# Designing a minibinder against an Aquimarina CdiI protein

The target was a CdiI immunity protein domain-containing protein from Aquimarina.

Target sequence: MLEVKYPFLFQFLTGYFSSADLDNLNDQEVVKSFFSENPFDIINQTQKELNIIIEDTSILAEIGIEANKYFRDDDETISWVKSIAQSFTNELS

Starting binder sequence: MPELTPRQQRHVRILAKFRIYFPGEPQKPPLVILRRLRRHYSPEEVEAIISLAREEVEEYRRRNQ

Predicted structure:
Amino acid sequence: MLEVKYPFLFQFLTGYFSSADLDNLNDQEVVKSFFSENPFDIINQTQKELNIIIEDTSILAEIGIEANKYFRDDDETISWVKSIAQSFTNELS
Amino acid sequence: MPELTPRQQRHVRILAKFRIYFPGEPQKPPLVILRRLRRHYSPEEVEAIISLAREEVEEYRRRNQ
């Protein structure tokens, strides 16, 4: 389960992405909100899990469910995760 | 009892998961969810979501005793 294996990523996806449609936030606005509201150690651990999870094919289907995103397949999921990881890199720079 | 929308049901499940898998100190993500829900739903609807999440936690704990 995502919540057990990737607890920081689970918290980020469910807390910030799954509810984002209520406020009509795009992905960049979600990431900025997360950065503004959370300490660096939480952000850093979430980034580490984002970078690792693309190699864990058994768990990828859970990412869309918890982020409230539809992905056609694992390749689309991986592309999205990489785009979010890039947004983390951009905010940290 | 009005039927919950799929979005409302998703948040019931998520709030329950936080209480099951992240017990202890208050976590930021549930507070973000609740803040957003309160902006968009009536107090009665929000309380229904919270109550159903609590029921889901109790059911989980009964199954896993």

All structures and binding effects described here came from computation, not measurement.

## Design 1

My read on p.Val32Tyr + p.His40Glu was a probable large loss in predicted affinity, so the starting binder remained the parent sequence. In binder helix 2, Val32 had rested against target Tyr16, while His40 had hydrogen-bonded to target Asp23 and the Leu22 backbone. The variant could not be placed reliably. A glutamate may have repelled target Asp23, or the bulky tyrosine may have crowded the interface.

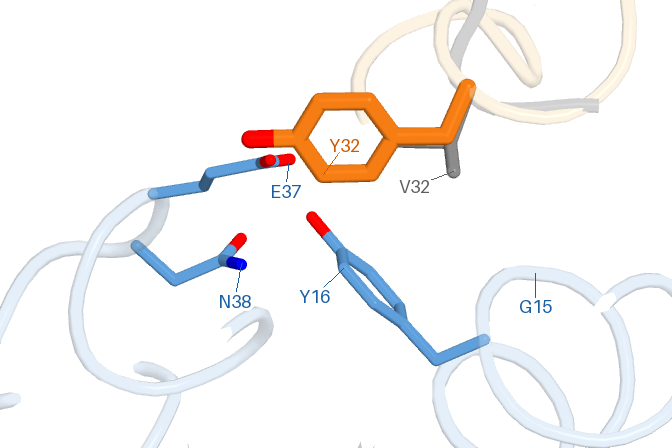
The p.Val32Tyr mutation overlaid on the parent pose near target Tyr16 and Glu37, with the old side chain gray, the new one orange and target residues blue. Throughout, dashed lines are the polar contacts of just the one model drawn; the text counts only contacts that most of the models share.

## Design 2

The pair p.Arg7Asn + p.His11Phe was best thought of as roughly neutral for predicted binding, and was not kept. In binder helix 1, Asn7 lost arginine's salt bridge to target Asp21, as did the unchanged binder Arg10. Binder Phe11 reached target Ser18, Ser19 and Leu22, where histidine had met only Ser19. The extra packing may have offset the lost charge pairs.

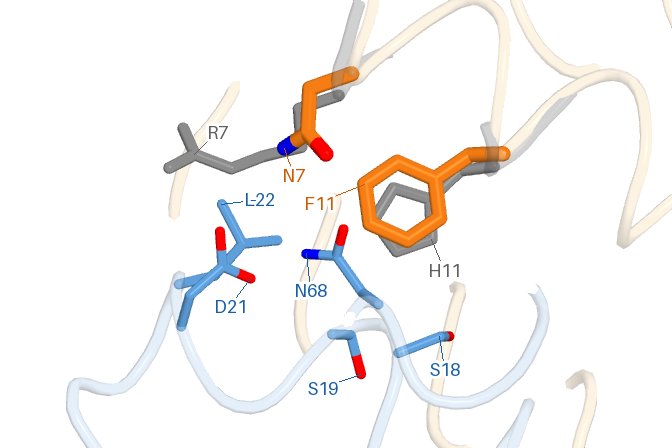
The mutations p.Arg7Asn + p.His11Phe beside target Ser18, Ser19, Asp21 and Leu22.

## Design 3

Given p.Phe18Tyr + p.Lys28Ile, the variant was expected to far surpass the parent sequence in binding, and it became the new parent. Binder Tyr18, in helix 1, preserved the ring's packing against target Phe10 and Gln11 and added hydrogen bonds to target Thr14 and the Gln11 backbone. In helix 2, binder Ile28 traded lysine's contacts with target Glu37 for packing against target Asn38. A hydroxyl finding polar partners at no cost in packing was a plausible explanation, although neither mutation was tried alone.

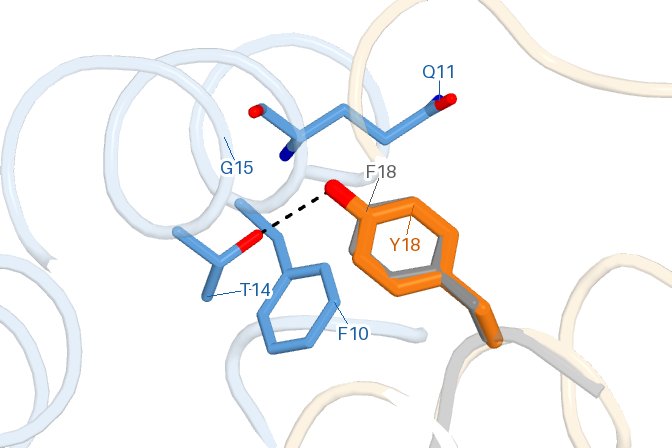
The p.Phe18Tyr mutation among target Phe10, Gln11, Thr14 and Gly15.

## Design 4

Relative to the parent sequence, p.Lys17Arg + p.Tyr41His made a much poorer predicted binder, which was discarded. Binder Lys17, in helix 1, had lain against target Phe10 and formed salt bridges with target Glu3 and Glu66, while binder loop residue Tyr41 sat by target Leu22. No dependable complex emerged. Arginine preserved the charge, so its broader tip or the loop change may have been responsible.

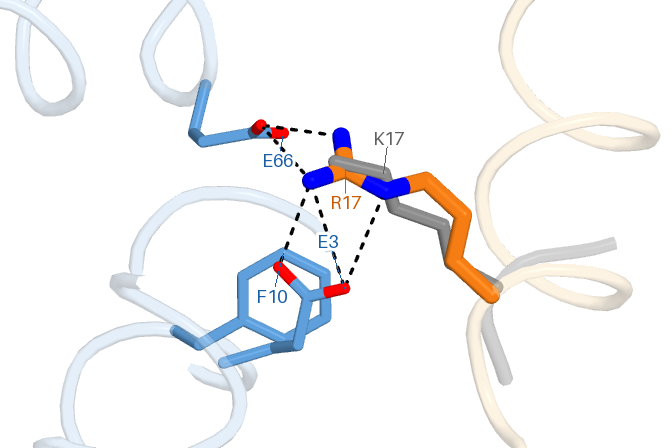
The p.Lys17Arg mutation near target Glu3, Phe10 and Glu66.

## Design 5

I read p.Glu25Pro + p.Gln27Thr as a probable gain in predicted affinity, and this variant became the parent sequence. Both positions lay in the loop between binder helices 1 and 2. Thr27 hydrogen-bonded to target Gln11, which glutamine had only grazed. Position 25 made no lasting target contact before or after, though proline may have stiffened the loop. Elsewhere, binder Pro29 gained packing against target Tyr16, and binder Arg36 engaged target Leu22 and the Gly15 backbone, suggesting that helix 2 sat more snugly.

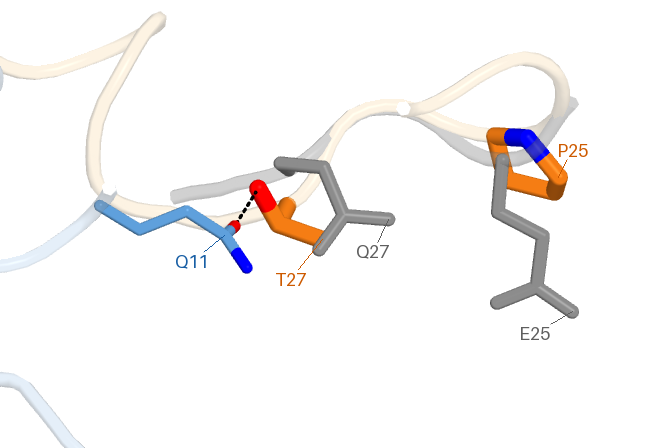
The mutations p.Glu25Pro + p.Gln27Thr with target Gln11.

## Design 6

The pair p.His11Phe + p.Arg19Glu amounted to a neutral change in modelled binding, and the parent sequence stood. Binder Phe11 again covered target Ser18, Ser19 and Leu22, which histidine had only brushed. Position 19, also in helix 1, stayed clear of the target, and binder Arg36 lost its bond to the target Gly15 backbone. As in design 2, added packing came with no net benefit.

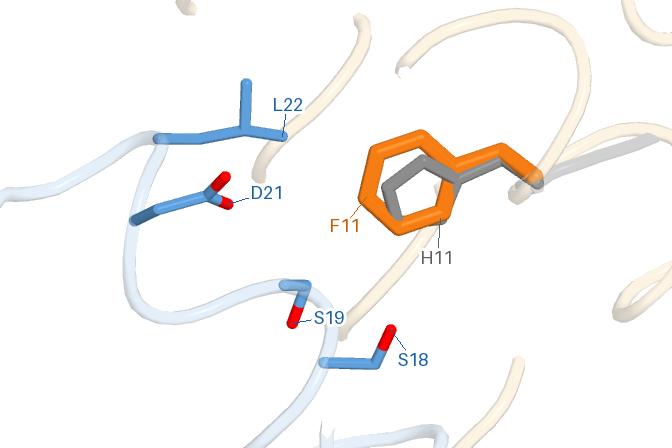
The p.His11Phe mutation beside target Ser18, Ser19 and Leu22.

## Design 7

Given p.Arg10Ser + p.Tyr18Gln, the variant was expected to fall far short of the parent sequence in binding, and was dropped. Binder Arg10, in helix 1, had paired with target Asp21 and hydrogen-bonded to target Ser18 and Asn68. The short serine held none of them. Binder Gln18 retained a hydrogen bond to target Thr14 but lost the ring's contacts with target Phe10 and Gln11. Either loss could have been costly.

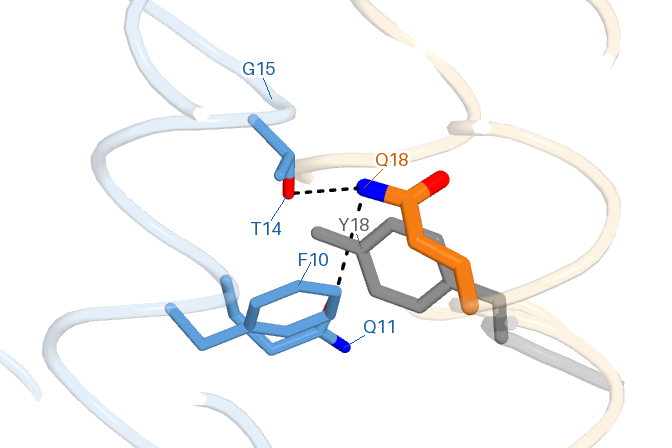
The p.Tyr18Gln mutation among target Phe10, Gln11 and Thr14.

## Design 8

Compared with the parent sequence, p.Tyr21Trp + p.Phe22Asn gave a much weaker binder in the prediction, and was rejected. At the end of binder helix 1, Tyr21 had contacted target Met1, Glu3 and Val4, while the adjoining loop's Phe22 covered target Glu3, Pro7, Phe10 and Gln11. The variant's placement was uncertain. Tryptophan may have been too large, and asparagine too small and polar for this patch.

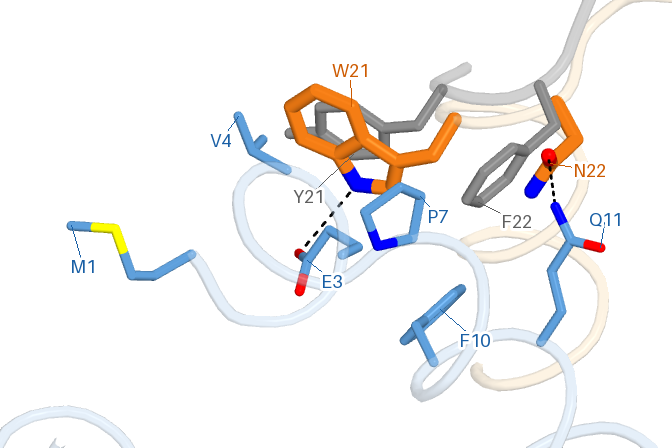
The mutations p.Tyr21Trp + p.Phe22Asn near target Met1, Val4, Pro7 and Phe10.

## Design 9

My reading of p.Tyr21Leu + p.Ile33Met was a likely steep fall in computed affinity, leaving the parent sequence in place. Binder Leu21 still touched target Glu3 but no longer Met1 or Val4. In helix 2, binder Met33 only skimmed target Thr14 and Gly15, where isoleucine had nestled. A broad ring and a compact branched side chain apparently fitted these surfaces better, though their contributions were not separated.

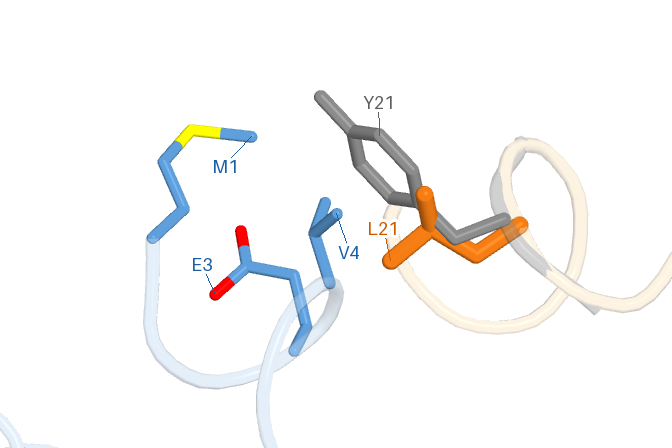
The p.Tyr21Leu mutation beside target Met1, Glu3 and Val4.

## Design 10

The pair p.Glu44Ala + p.Arg54Lys could be regarded as neutral for predicted binding, and was not carried forward. Both positions lay in binder helix 3 and lacked persistent target contacts before and after, which probably explained the tolerance. Binder Phe22 lost its contact with target Glu3 at no evident cost.

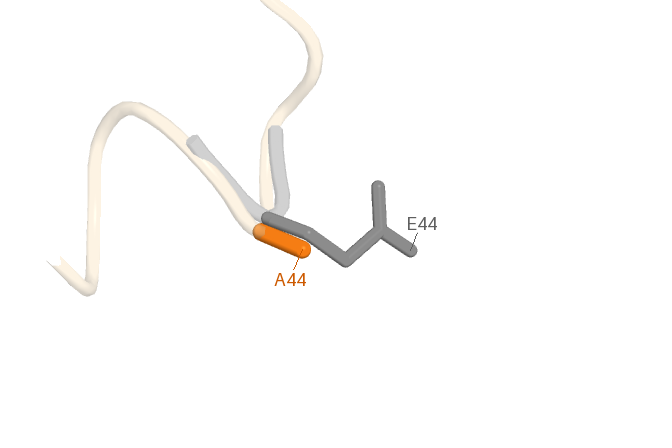
The p.Glu44Ala mutation, with no target residue near enough to draw.

## Design 11

With p.Arg7Trp + p.His40Tyr, binding was expected to fall well below that of the parent sequence, which was retained. Binder Arg7 and His40 had both leaned on target Leu22, and Arg7 had paired with target Asp21. No trustworthy pose was found. Design 2 had tolerated losing that salt bridge, so crowding by larger rings seemed a likelier cause than charge loss alone.

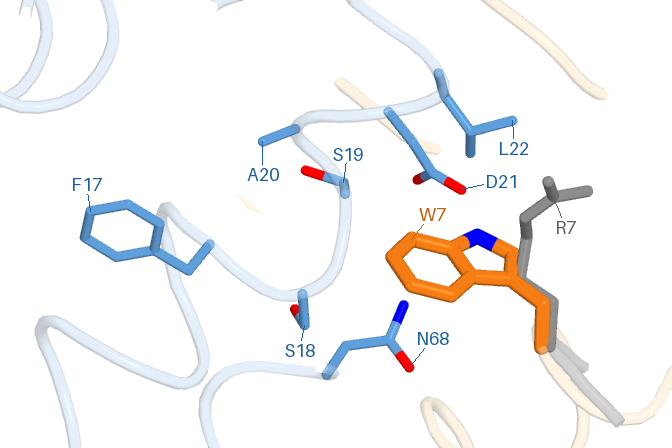
The p.Arg7Trp mutation near target Asp21, Leu22 and Asn68.

## Design 12

Relative to the parent sequence, p.Tyr21Phe + p.Tyr41His produced a far poorer modelled binder, and was set aside. Binder position 21 lost only the hydroxyl of the ring facing the target's N-terminus, while binder Tyr41 had scarcely reached target Leu22. With no reliable complex, the contacts did not explain the drop. Design 4 had shared p.Tyr41His, raising suspicion of that mutation without isolating it.

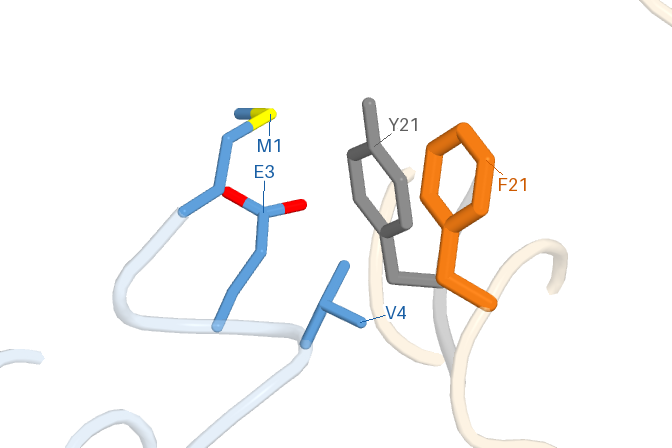
The p.Tyr21Phe mutation beside target Met1, Glu3 and Val4.

## Design 13

I took p.Lys17Ile + p.His40Met as a probable major loss in predicted affinity, and neither mutation was kept. Isoleucine could not reproduce the salt bridges from binder Lys17 to target Glu3 and Glu66, and methionine replaced the binder ring that had rested on target Leu22. Lost charge pairing was a reasonable guess, but the variant had no convincing pose to check.

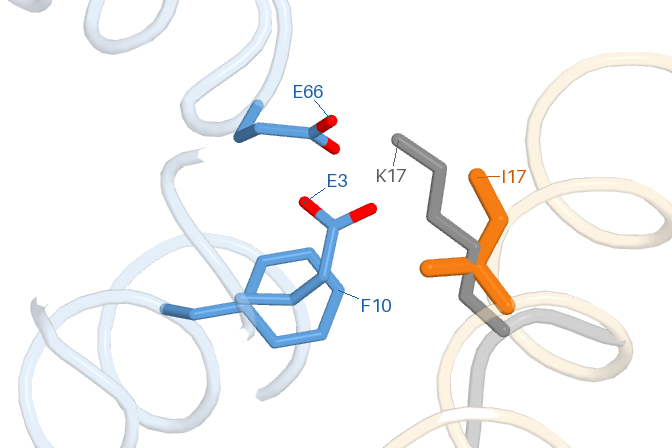
The p.Lys17Ile mutation overlaid on the parent pose near target Glu3, Phe10 and Glu66.

## Design 14

The pair p.Arg10His + p.Pro29Thr counted as a severe downgrade to computed binding, and was discarded. Binder His10 touched target Glu66 and Asn68 but made none of arginine's hydrogen bonds or its salt bridge. Early in helix 2, binder Thr29 kept proline's contact with target Gln11 but lost target Tyr16. Binder Ile28 and Arg36 also shed contacts, suggesting that both helices were affected.

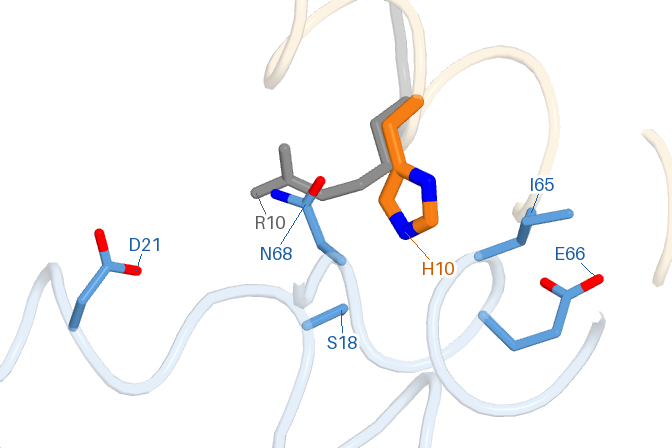
The p.Arg10His mutation among target Ser18, Asp21, Glu66 and Asn68.

## Design 15

Given p.Arg39Asn + p.His40Leu, the variant was expected to trail the parent sequence badly in binding, and was dropped. Late in binder helix 2, Arg39 had paired with target Asp23 and His40 had touched target Leu22. The binder shifted: its Asn39 hydrogen-bonded to target Glu37, its Leu40 found no stable partner, and its Arg7 switched from target Asp21 to Asp23. The original pair may have helped hold the binder in register.

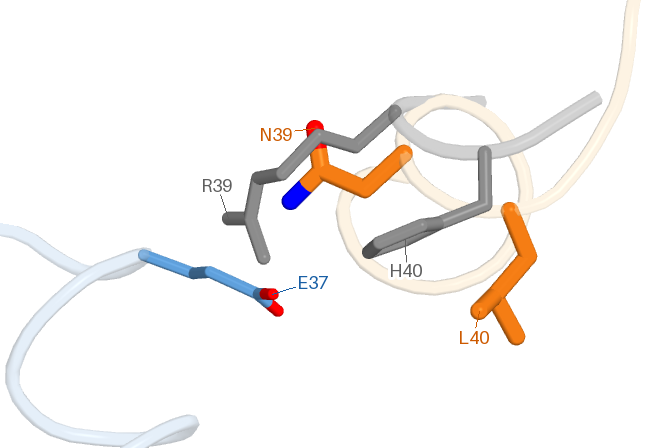
The mutations p.Arg39Asn + p.His40Leu near target Glu37, with the parent binder overlaid on the new pose.

## Design 16

Against the parent sequence, p.Arg10Thr + p.Leu37Tyr made a much worse predicted binder, and was not adopted. Binder Thr10 lost arginine's network with target Ser18, Asp21 and Asn68. In helix 2, binder Tyr37 met target Leu22 more fully than leucine had, but binder Arg36 lost packing against target Leu22 and Asp23. The new ring contact apparently could not compensate.

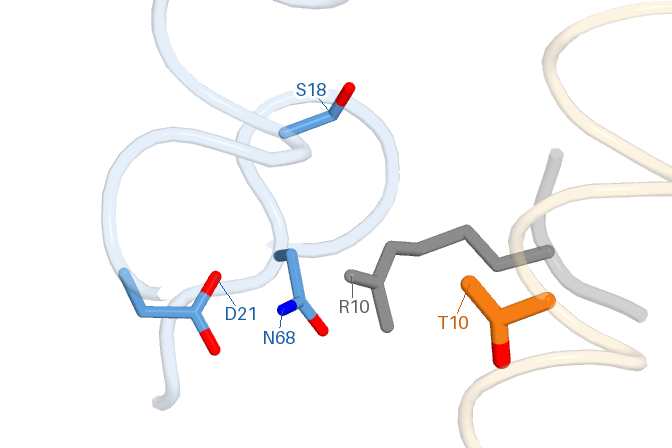
The p.Arg10Thr mutation near target Ser18, Asp21 and Asn68.

## Design 17

My read on p.Arg10Thr + p.Tyr18Thr was a probable heavy loss in modelled affinity, so the parent sequence stayed. Binder helix 1 gave up both the arginine that had reached target Asp21 and the ring that had covered target Phe10 and Gln11. The binding geometry was unresolved, but threonine was presumably too short for either role.

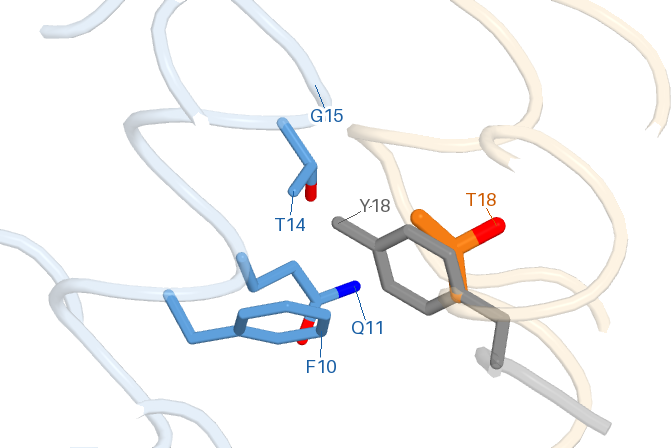
The p.Tyr18Thr mutation among target Phe10, Gln11 and Thr14.

## What the target wanted from a binder

The best was design 5, carrying p.Phe18Tyr + p.Glu25Pro + p.Gln27Thr + p.Lys28Ile. It was predicted to bind far better than the starting binder, through a confidently modelled interface.

Final binder sequence: MPELTPRQQRHVRILAKYRIYFPGPPTIPPLVILRRLRRHYSPEEVEAIISLAREEVEEYRRRNQ

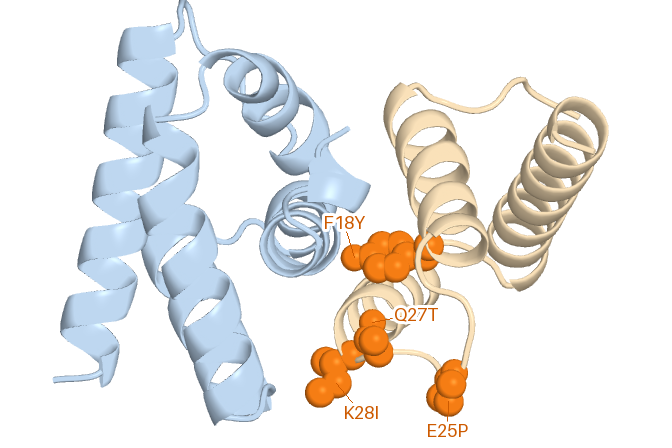
The final complex, with the target pale blue, the binder pale orange and side chains that differ from the start as orange spheres.

The predictions favored an aromatic cluster flanked by long, positively charged side chains. Binder Tyr18, Tyr21 and Phe22 covered the target surface from Met1 to Gln11, with Tyr18 also hydrogen-bonding to target Thr14. Binder Arg10 linked target Ser18, Asp21 and Asn68, while binder Lys17 paired with target Glu3 and Glu66.

Beyond helix 1, the favored binder combined a rigid Pro25 with a small, polar Thr27 facing target Gln11. Its Ile28, Pro29, Val32 and Ile33 supplied compact nonpolar packing. Binder Arg35 paired with target Glu37, binder Arg36 and Arg39 paired with target Asp23, and binder His40 rested on target Leu22.

The predictions disfavored designs that shortened binder Arg10, removed the cluster's rings, or replaced binder Lys17, His40 or Tyr41. The changes tried at binder positions 11, 19, 44 and 54 appeared tolerated. Because mutations always came in pairs, each preference at a single position remained an inference.